Designing a minibinder against a TPM domain-containing protein

The binder covers an exposed strand edge and the neighboring helices and loops of a TPM domain-containing protein from Roseibacillus persicicus. All structures and binding outcomes here are computed, and none comes from measurement.

Target sequence: MKKAKEERKKVYAAKRFARGAMMCPSCLYTLDESVEACPKCKFSGQIAVQKFPFPAPPLGPVLDPNNYLSEEEKSAVTKKVLKLQKRFPQVRFYNCVVPLGEEVNLREFGFWLFNASQVKEGDSAKSFGILLLVDPKERMISVTVGYGMEVVVTDSEWTRICQDSRDLFYRQKYGQGIETFLNRTFDVLSERALAMQKEVKR

Starting binder: MTKEELRKKTKEEVWKEVFKEFEKAGLDPNYPSAQYEFDIDPDDDKEGVVVPSISKKTREELRSRILKLLFR

Structure prediction before any mutation:
């Protein structure tokens, strides 16, 4: 009983900022491998939990607590997510519209939400997880991805996907913006799948 | 296990295999930090903020195996 609870907390504390160079999501400081917390600003998974001292909502196709999406839009996004996941069964799309305000660091919130939330399929599904956050108050978007997606889709491809969708978010067409994001991500994944298929046949 | 049974592996089984690949590489797959942050103003030509979570070298080392698992 106590052992299982301690093991769950240990999971949050395990090898946070993994092997190889990476950046702190809070302060952008370049990290050496195997650190448990940012040496500059002390950010860690434990600090994120302290900054967001409430239960993380479960992730699913749509999280829109302030109803920036109509019910029709929520349904359309959900249907598109399920359709795309049928084509790529390992990929999970999580879409979230939340007005966070300037006091909340969007990168810290995305890090916390993605890591702290429970997902239906369990934590291993997050390796190919894609969390789109839309902050209509600060007029920002972010994408937080699992290691699998980071390996498969390049930084410049994510940049282009976001650029292709941001005009719709600016015009407050949140459902269409999310669907465009999903379509462009699907295009990249489809190109990658086709390229992999051609390599095998050679 | 037969070749047919292996071909019918659930997505959950594939996810567990991917988890193990990241553990072997010394990564904690529960802690993604790759993030891409943008202002939504279309007149803003800022490239955005990129926060990688694994090095380019490690991504290249894992790419072939991860692609096979993703698109099997």
């Amino acid at each position: 009983m106590k052992k299982a609870k301690e093991e769950r907390k240990k999971v949050y504390a395990a090898k946070r900022f993994a092997r190889g160079a990476m950046m702190c999501p809070s302060c952008l400081y370049t990290l050496d491998e195997s650190v448990e917390a940012c040496p500059k600003c002390k950010f860690s998974g434990q600090i994120a939990v302290q900054k967001f001292p409430f239960p993380a909502p479960p992730l699913g196709p749509v999280l829109d607590p302030n109803n920036y999406l109509s019910e029709e839009e929520k349904s359309a996004v959900t249907k598109k997510v399920l359709k795309l996941q049928k084509r790529f069964p390992q990929v999970r799309f999580y879409n979230c519209v939340v007005p966070l305000g300037e006091e909340v660091n969007l990168r810290e919130f995305g890090f916390w939400l993605f890591n702290a939330s429970q997902v239906k399929e369990g934590d291993s599904a997050k390796s190919f997880g894609i969390l789109l956050l839309v902050d209509p108050k600060e007029r920002m978007i972010s994408v937080t991805v699992g290691y699998g997606m980071e390996v498969v889709v390049t930084d410049s491809e994510w940049t282009r996907i976001c650029q292709d969708s941001r005009d719709l978010f600016y015009r407050q067409k949140y459902g269409q913006g999310i669907e465009t994001f999903l379509n462009r991500t699907f295009d990249v994944l489809s190109e990658r799948a086709l390229a992999m298929q051609k390599e095998v046949k050679r | 296990m037969t070749k047919e049974e292996l071909r019918k592996k659930t997505k959950e089984e594939v996810w567990k295999e991917v988890f193990k690949e990241f553990e072997k590489a010394g990564l904690d797959p529960n802690y993604p930090s790759a993030q891409y942050e943008f202002d939504i103003d279309p007149d803003d030509d800022k490239e955005g903020v990129v926060v990688p979570s694994i090095s380019k070298k490690t991504r290249e080392e894992l790419r072939s195996r991860i692609l096979k698992l993703l698109f099997r």

Each trial modifies the template, the best design so far. Residues belong to the binder unless marked as the target's.

1. Problem: D39, in the first strand, touches target M140, and its backbone hydrogen-bonds to target R166. Predict the direction in which D39P shifts affinity. Solution: Upward; predicted affinity rises. P39 keeps the packing but loses the hydrogen bond, while D41 gains a salt bridge with target R139. Proline may hold the backbone in a useful shape. D39P enters the template.

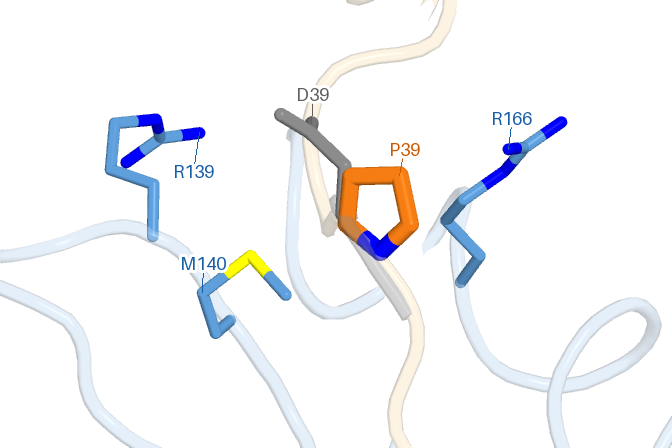
D39P near target R139, M140 and R166, with the old side chain gray, the new one orange and target residues blue. Each close-up shows one of several predicted models, with close polar atoms joined by dashes; the text goes by what most predictions agree on, which may be fewer bonds.

2. Problem: A25 and E61 lie in different helices, neither steadily touching the target. If we introduce A25P+E61D, should we expect improvement? Solution: No, expect a large decline. Neither new residue makes steady contact, but the pose shifts and W15 loses target Q90 and R92. Proline and aspartate both suit helices poorly, which may explain the disturbance.

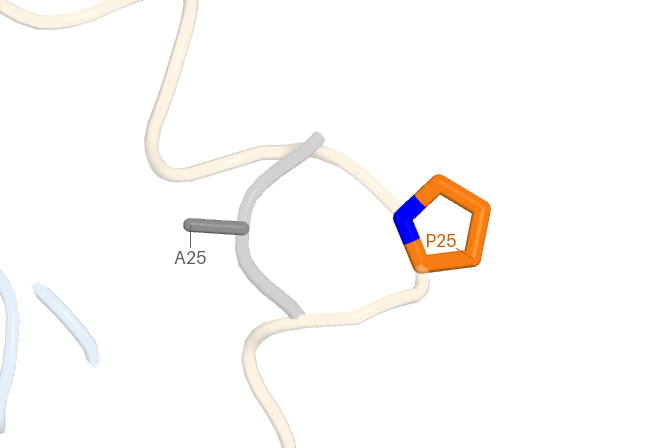
A25P, with the old binder laid onto the new pose and no target residue close enough to draw.

3. Problem: E23 has no steady contact, loop residue Y31 meets target R16, F111 and Y147, and F71 in the second helix lies against target F88, L189, R192, A193 and M196. Weaker or stronger: the binder with E23R+Y31R+F71H? Solution: Weaker, by prediction. R23 stays free, R31 only grazes the target, and H71 retains just target A193. Lost aromatic packing is a plausible cause.

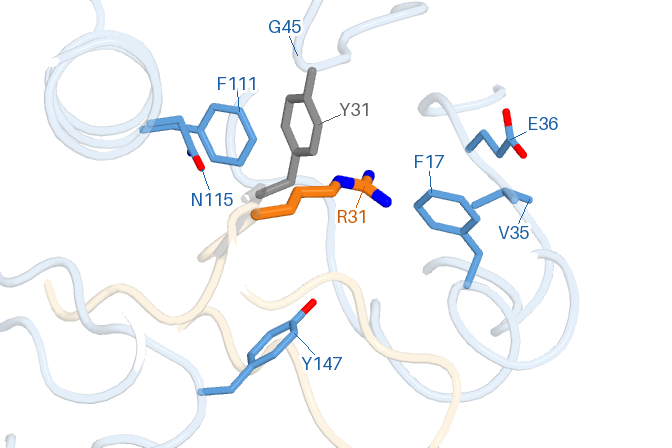
Y31R near target F17, F111, N115 and Y147.

4. Problem: I40, just beyond the first strand, pairs its backbone with target R139 and nestles among target M140, I141, F169 and Y170. Would I40M be an upgrade? Solution: No, more of a wash in the prediction. Methionine keeps these contacts, suggesting that either hydrophobic side chain fits. The template retains I40.

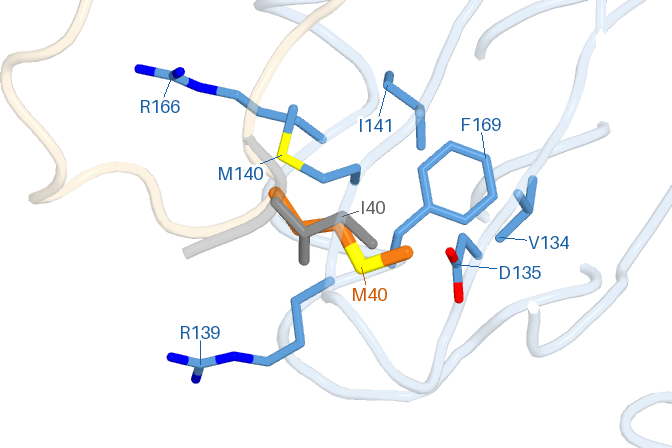
I40M beside target R139, M140, I141 and F169.

5. Problem: R59, in the second helix, touches target E150 and V151 and forms a salt bridge with target D155. Can I order R59K without losing binding? Solution: Yes, binding is expected to hold steady. Lysine leaves target V151 but bridges both acids, so the positive charge may be what matters. The template retains R59.

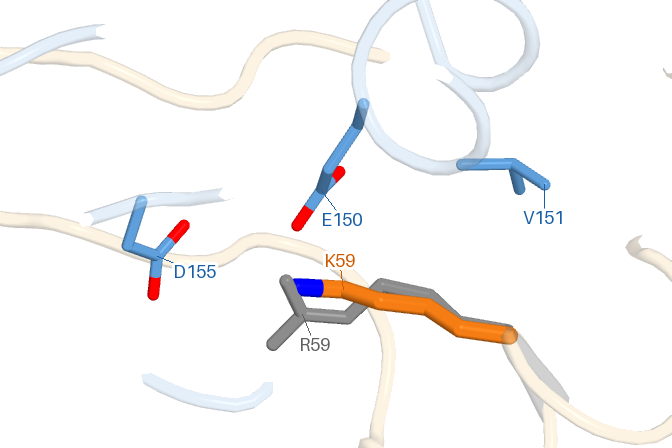
R59K with target E150, V151 and D155.

6. Problem: Helical F22 contacts target Y147, G148 and V151; strand residue Q35 hydrogen-bonds to target R107 and T144; loop residue I54 meets target Y147 and E150. Rate F22Y+Q35K+I54T for binding. Solution: Very harmful, as modelled. Y22 and T54 add hydrogen bonds, but K35 takes over Y36's partners, target V143, D155 and W158, and A34 unpairs from target V145. The strand appears to slip out of register.

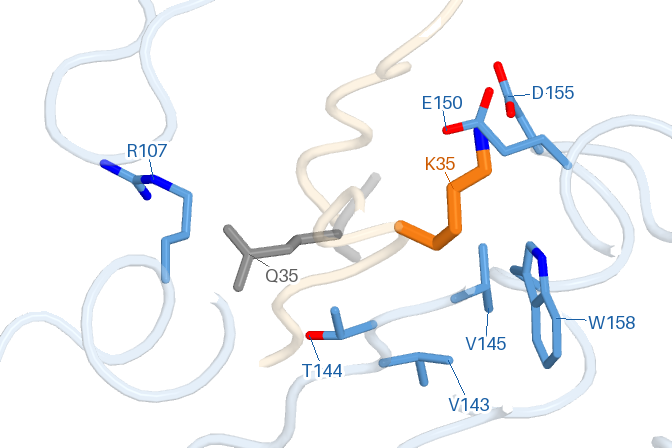
Q35K among target R107, V143, T144, D155 and W158.

7. Problem: Loop residue L27 touches target Y147, second-strand V51 touches target M23 and P25, and F71 occupies the patch around target F88. Which way does L27R+V51W+F71I shift affinity? Solution: Downward; predicted affinity drops sharply. R27 keeps its partner, W51 meets target M23, L28 and R107, and I71 holds only target A193 and M196. Added bulk at 51 and shorter reach at 71 may both contribute.

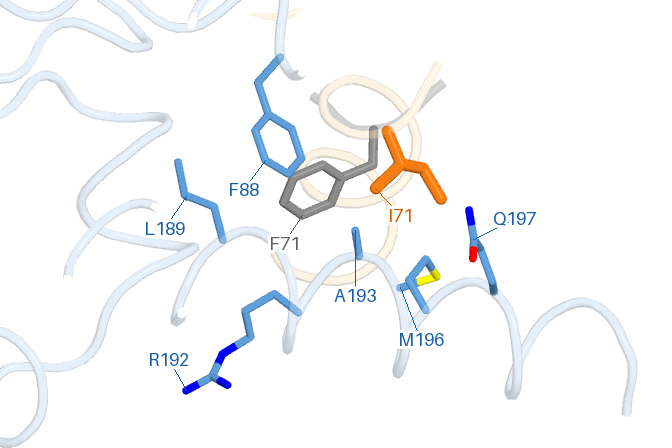
F71I facing target F88, L189, R192, A193 and M196.

8. Problem: K24 has no steady contact; in the first strand, A34 touches target V145 and E150, while E37 meets target M140 and S142 and salt-bridges target R107. Should K24R+A34G+E37I improve the binder? Solution: No, expect no meaningful change. R24 stays free, G34 preserves backbone pairing, and I37 lies against target R107 and S142. The salt bridge seems dispensable in this combination. The template stands.

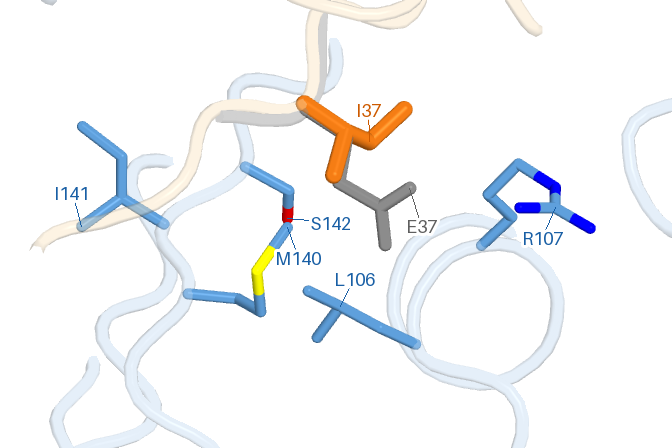
E37I beside target R107, M140 and S142.

9. Problem: F19, in the first helix, rests on target S124. Weaker or stronger: the binder with F19Y? Solution: Neither, by prediction. Tyrosine keeps that contact, and its hydroxyl apparently adds nothing useful. The template retains F19.

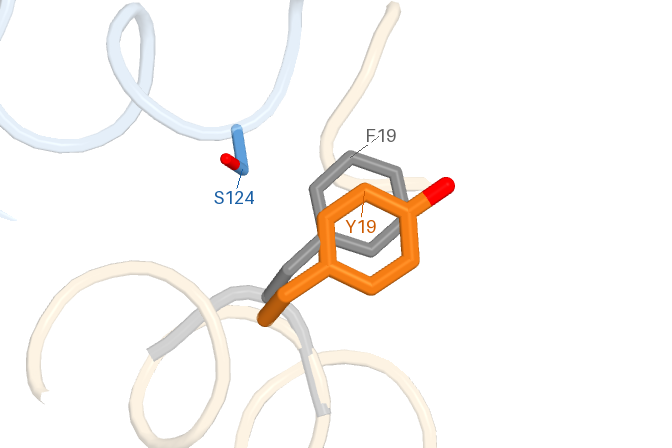
F19Y next to target S124.

10. Problem: V14, in the same helix, leans on target Q90. Suppose someone swaps in V14S: is that an upgrade? Solution: No, a predicted wash. Serine hydrogen-bonds to the same glutamine, perhaps only repaying the cost of shedding water. The template retains V14.

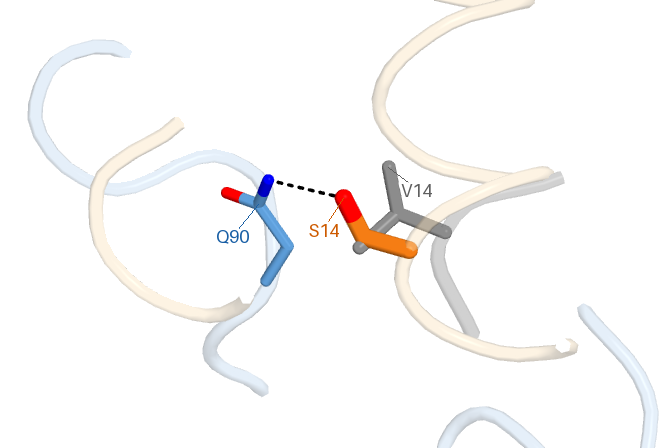
V14S next to target Q90.

11. Problem: K11 sits near the like-charged target R92, V14 touches target Q90, and Q35 bonds to target R107 and T144. Can I order K11R+V14P+Q35E without losing binding? Solution: No, predicted binding drops. R11 has no steady partner, P14 stays on target Q90, and E35 exchanges target R107 for target F111. Proline may strain the first helix, though its effect is not isolated.

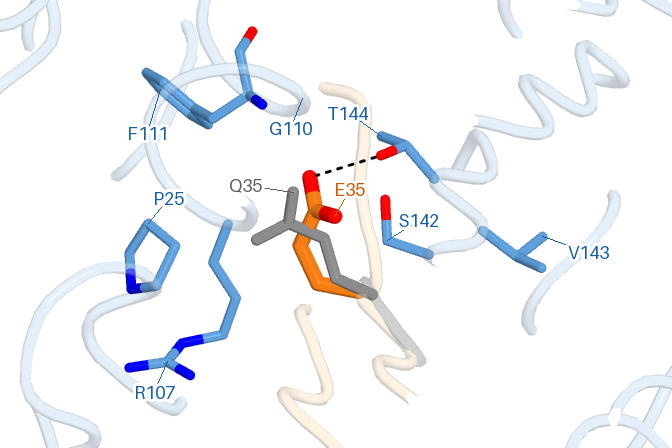
Q35E near target R107, F111 and T144.

12. Problem: K11 remains near target R92, strand residue F38 touches target T159 and C162, and helical L67 meets target V152, R192 and M196. Rate K11Q+F38I+L67M for binding. Solution: Beneficial, as modelled. Q11 hydrogen-bonds to target R92 and the backbone of target P89. I38 keeps its backbone pairing and fits against target I141, C162, Q163 and R166, while M67 retains leucine's partners. Relieved repulsion and altered packing could both help. All three replacements enter the template.

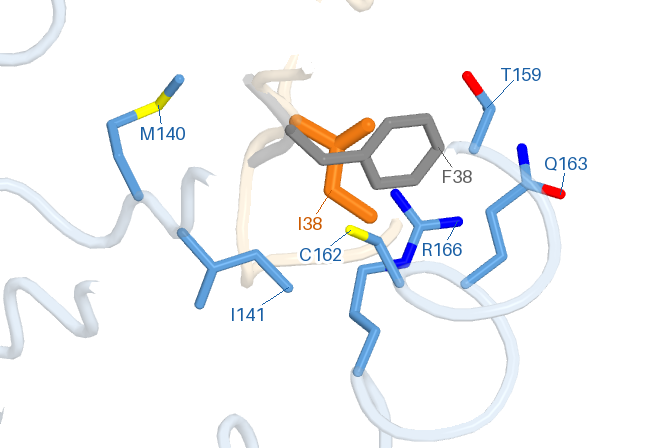
F38I among target I141, T159, C162, Q163 and R166.

13. Problem: F22 covers target Y147, G148 and V151, E37 salt-bridges target R107, and loop residue P52 touches target M23. Predict how F22V+E37N+P52A shifts affinity. Solution: Downward; a large drop is predicted. V22 reaches only target Y147, N37 trades the bridge for a hydrogen bond to target S142, and A52 moves to target M22. Since trial 8 tolerates losing that bridge, the missing ring or a looser loop seems more suspect.

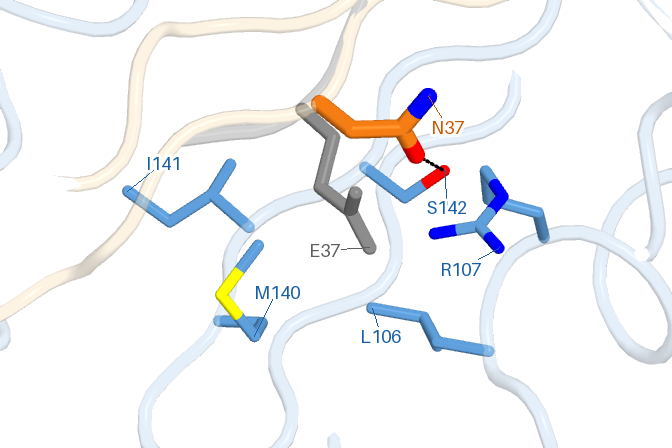
E37N beside target R107, M140 and S142.

14. Problem: Q35 bonds to target R107 and T144, I40 sits by target I141 and F169, and D41 salt-bridges target R139. Should we expect improvement from Q35G+I40T+D41E? Solution: No, expect a decline. G35 loses glutamine's bonds, T40 gains a hydrogen bond but leaves target I141, and E41 loses the bridge. A more flexible strand and a polar group in a hydrophobic site may both hurt.

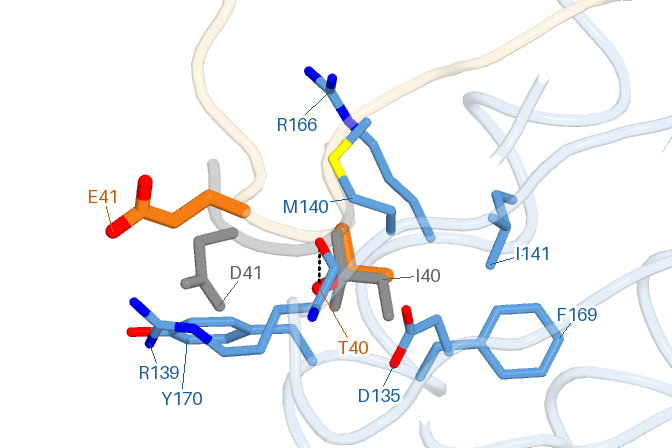
I40T+D41E near target R139, I141, R166 and Y170.

15. Problem: A25 grazes target R19, and terminal R72 has no steady partner. Weaker or stronger: the binder with A25L+R72D? Solution: Weaker, by prediction. L25 and D72 merely brush target R19 and M196, respectively. Elsewhere, D28 loses its bond to target Y147 and M67 leaves target V152, but the replaced residues' contacts offer no clear explanation.

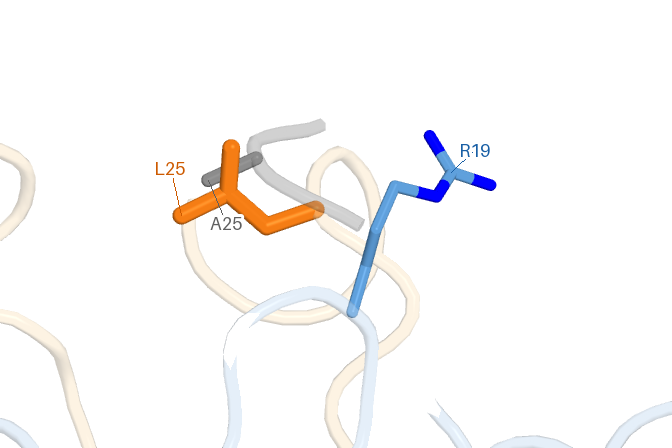
A25L near target R19.

16. Problem: A25 lightly touches target R19, as loop residue P29 does target Y147. Would A25R+P29I be an upgrade? Solution: No, a predicted downgrade. R25 remains peripheral, I29 settles against target S127 and Y147, and F19 leaves target S124. Repulsion between arginines or lost loop rigidity may outweigh the new packing.

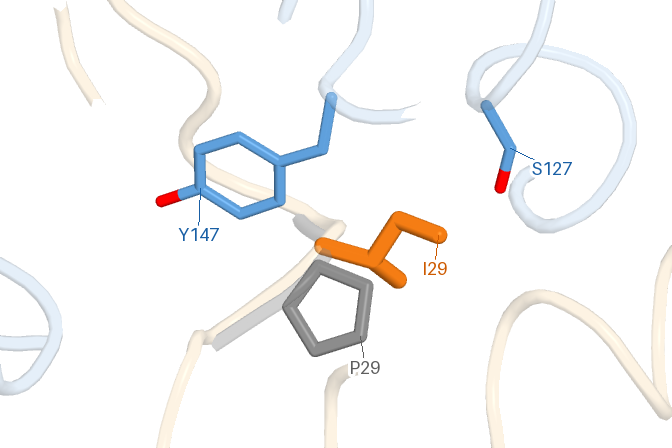
P29I beside target S127 and Y147.

17. Problem: A25 and loop residue S33 only skim the target, while helical R63 hydrogen-bonds to the backbone of target V151. Can I order A25Q+S33F+R63F without losing binding? Solution: No, binding is expected to drop. Q25 and F33 gain no firm contact, and F63 touches target V151 without the hydrogen bond, a loss that may contribute.

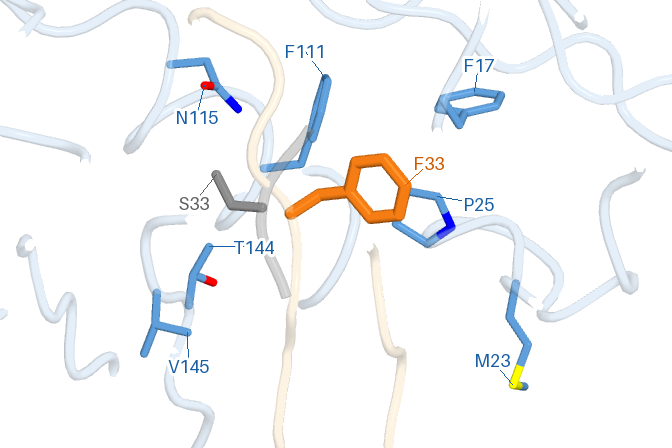
S33F near target F111, N115, T144 and V145.

18. Problem: W15, in the first helix, bonds to the backbone of target Q90 and touches target R92, E121, S124 and A125; I40 sits by target I141 and F169. Rate W15Y+I40M for binding. Solution: Beneficial, as modelled. Y15 keeps the hydrogen bond and trades target R92 for target F128, while M40 preserves isoleucine's contacts. I40M alone is neutral on an earlier template, so tyrosine's fit is the likelier cause. Both replacements are kept.

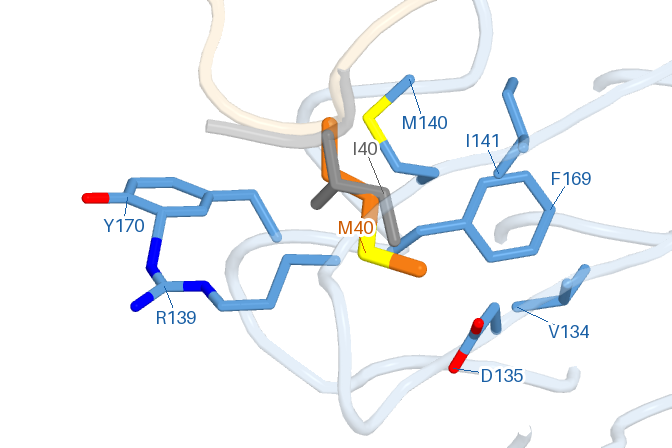
I40M among target R139, M140, I141, F169 and Y170.

The best design overall carries K11Q+W15Y+F38I+D39P+I40M+L67M and is predicted to bind far better than the start, with a confidently modelled interface.

Final binder: MTKEELRKKTQEEVYKEVFKEFEKAGLDPNYPSAQYEIPMDPDDDKEGVVVPSISKKTREELRSRIMKLLFR

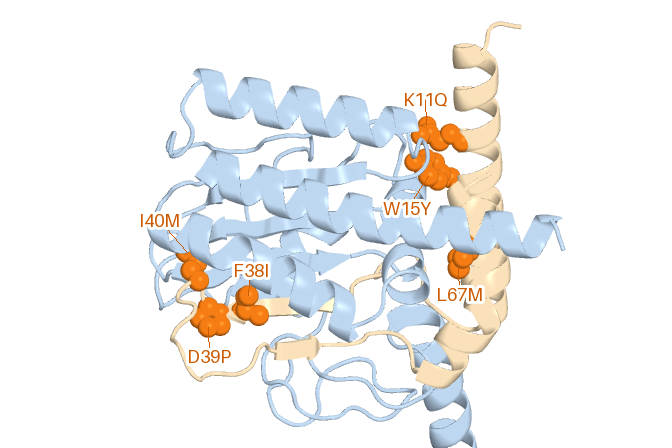
The final complex, with the target pale blue, the binder pale orange and side chains that differ from the start as orange spheres.

What does this target want? The predictions favor a binder strand, residues 34 to 40, paired in register with target R139 to V145. Along it they favor hydrogen-bonding side chains at 35 and 36, a hydrophobe at 38, proline at 39, and isoleucine or methionine at 40. In the helices they favor neutral, polar Q11, a hydrogen-bonding aromatic at 15, phenylalanines at 22 and 71, a positive charge at 59 and a hydrophobe at 67.

They disfavor proline in the first helix, smaller side chains at 22 or 71, and replacing Q35 or A25. These warnings all come from combined replacements, so the blame on any single position remains an inference.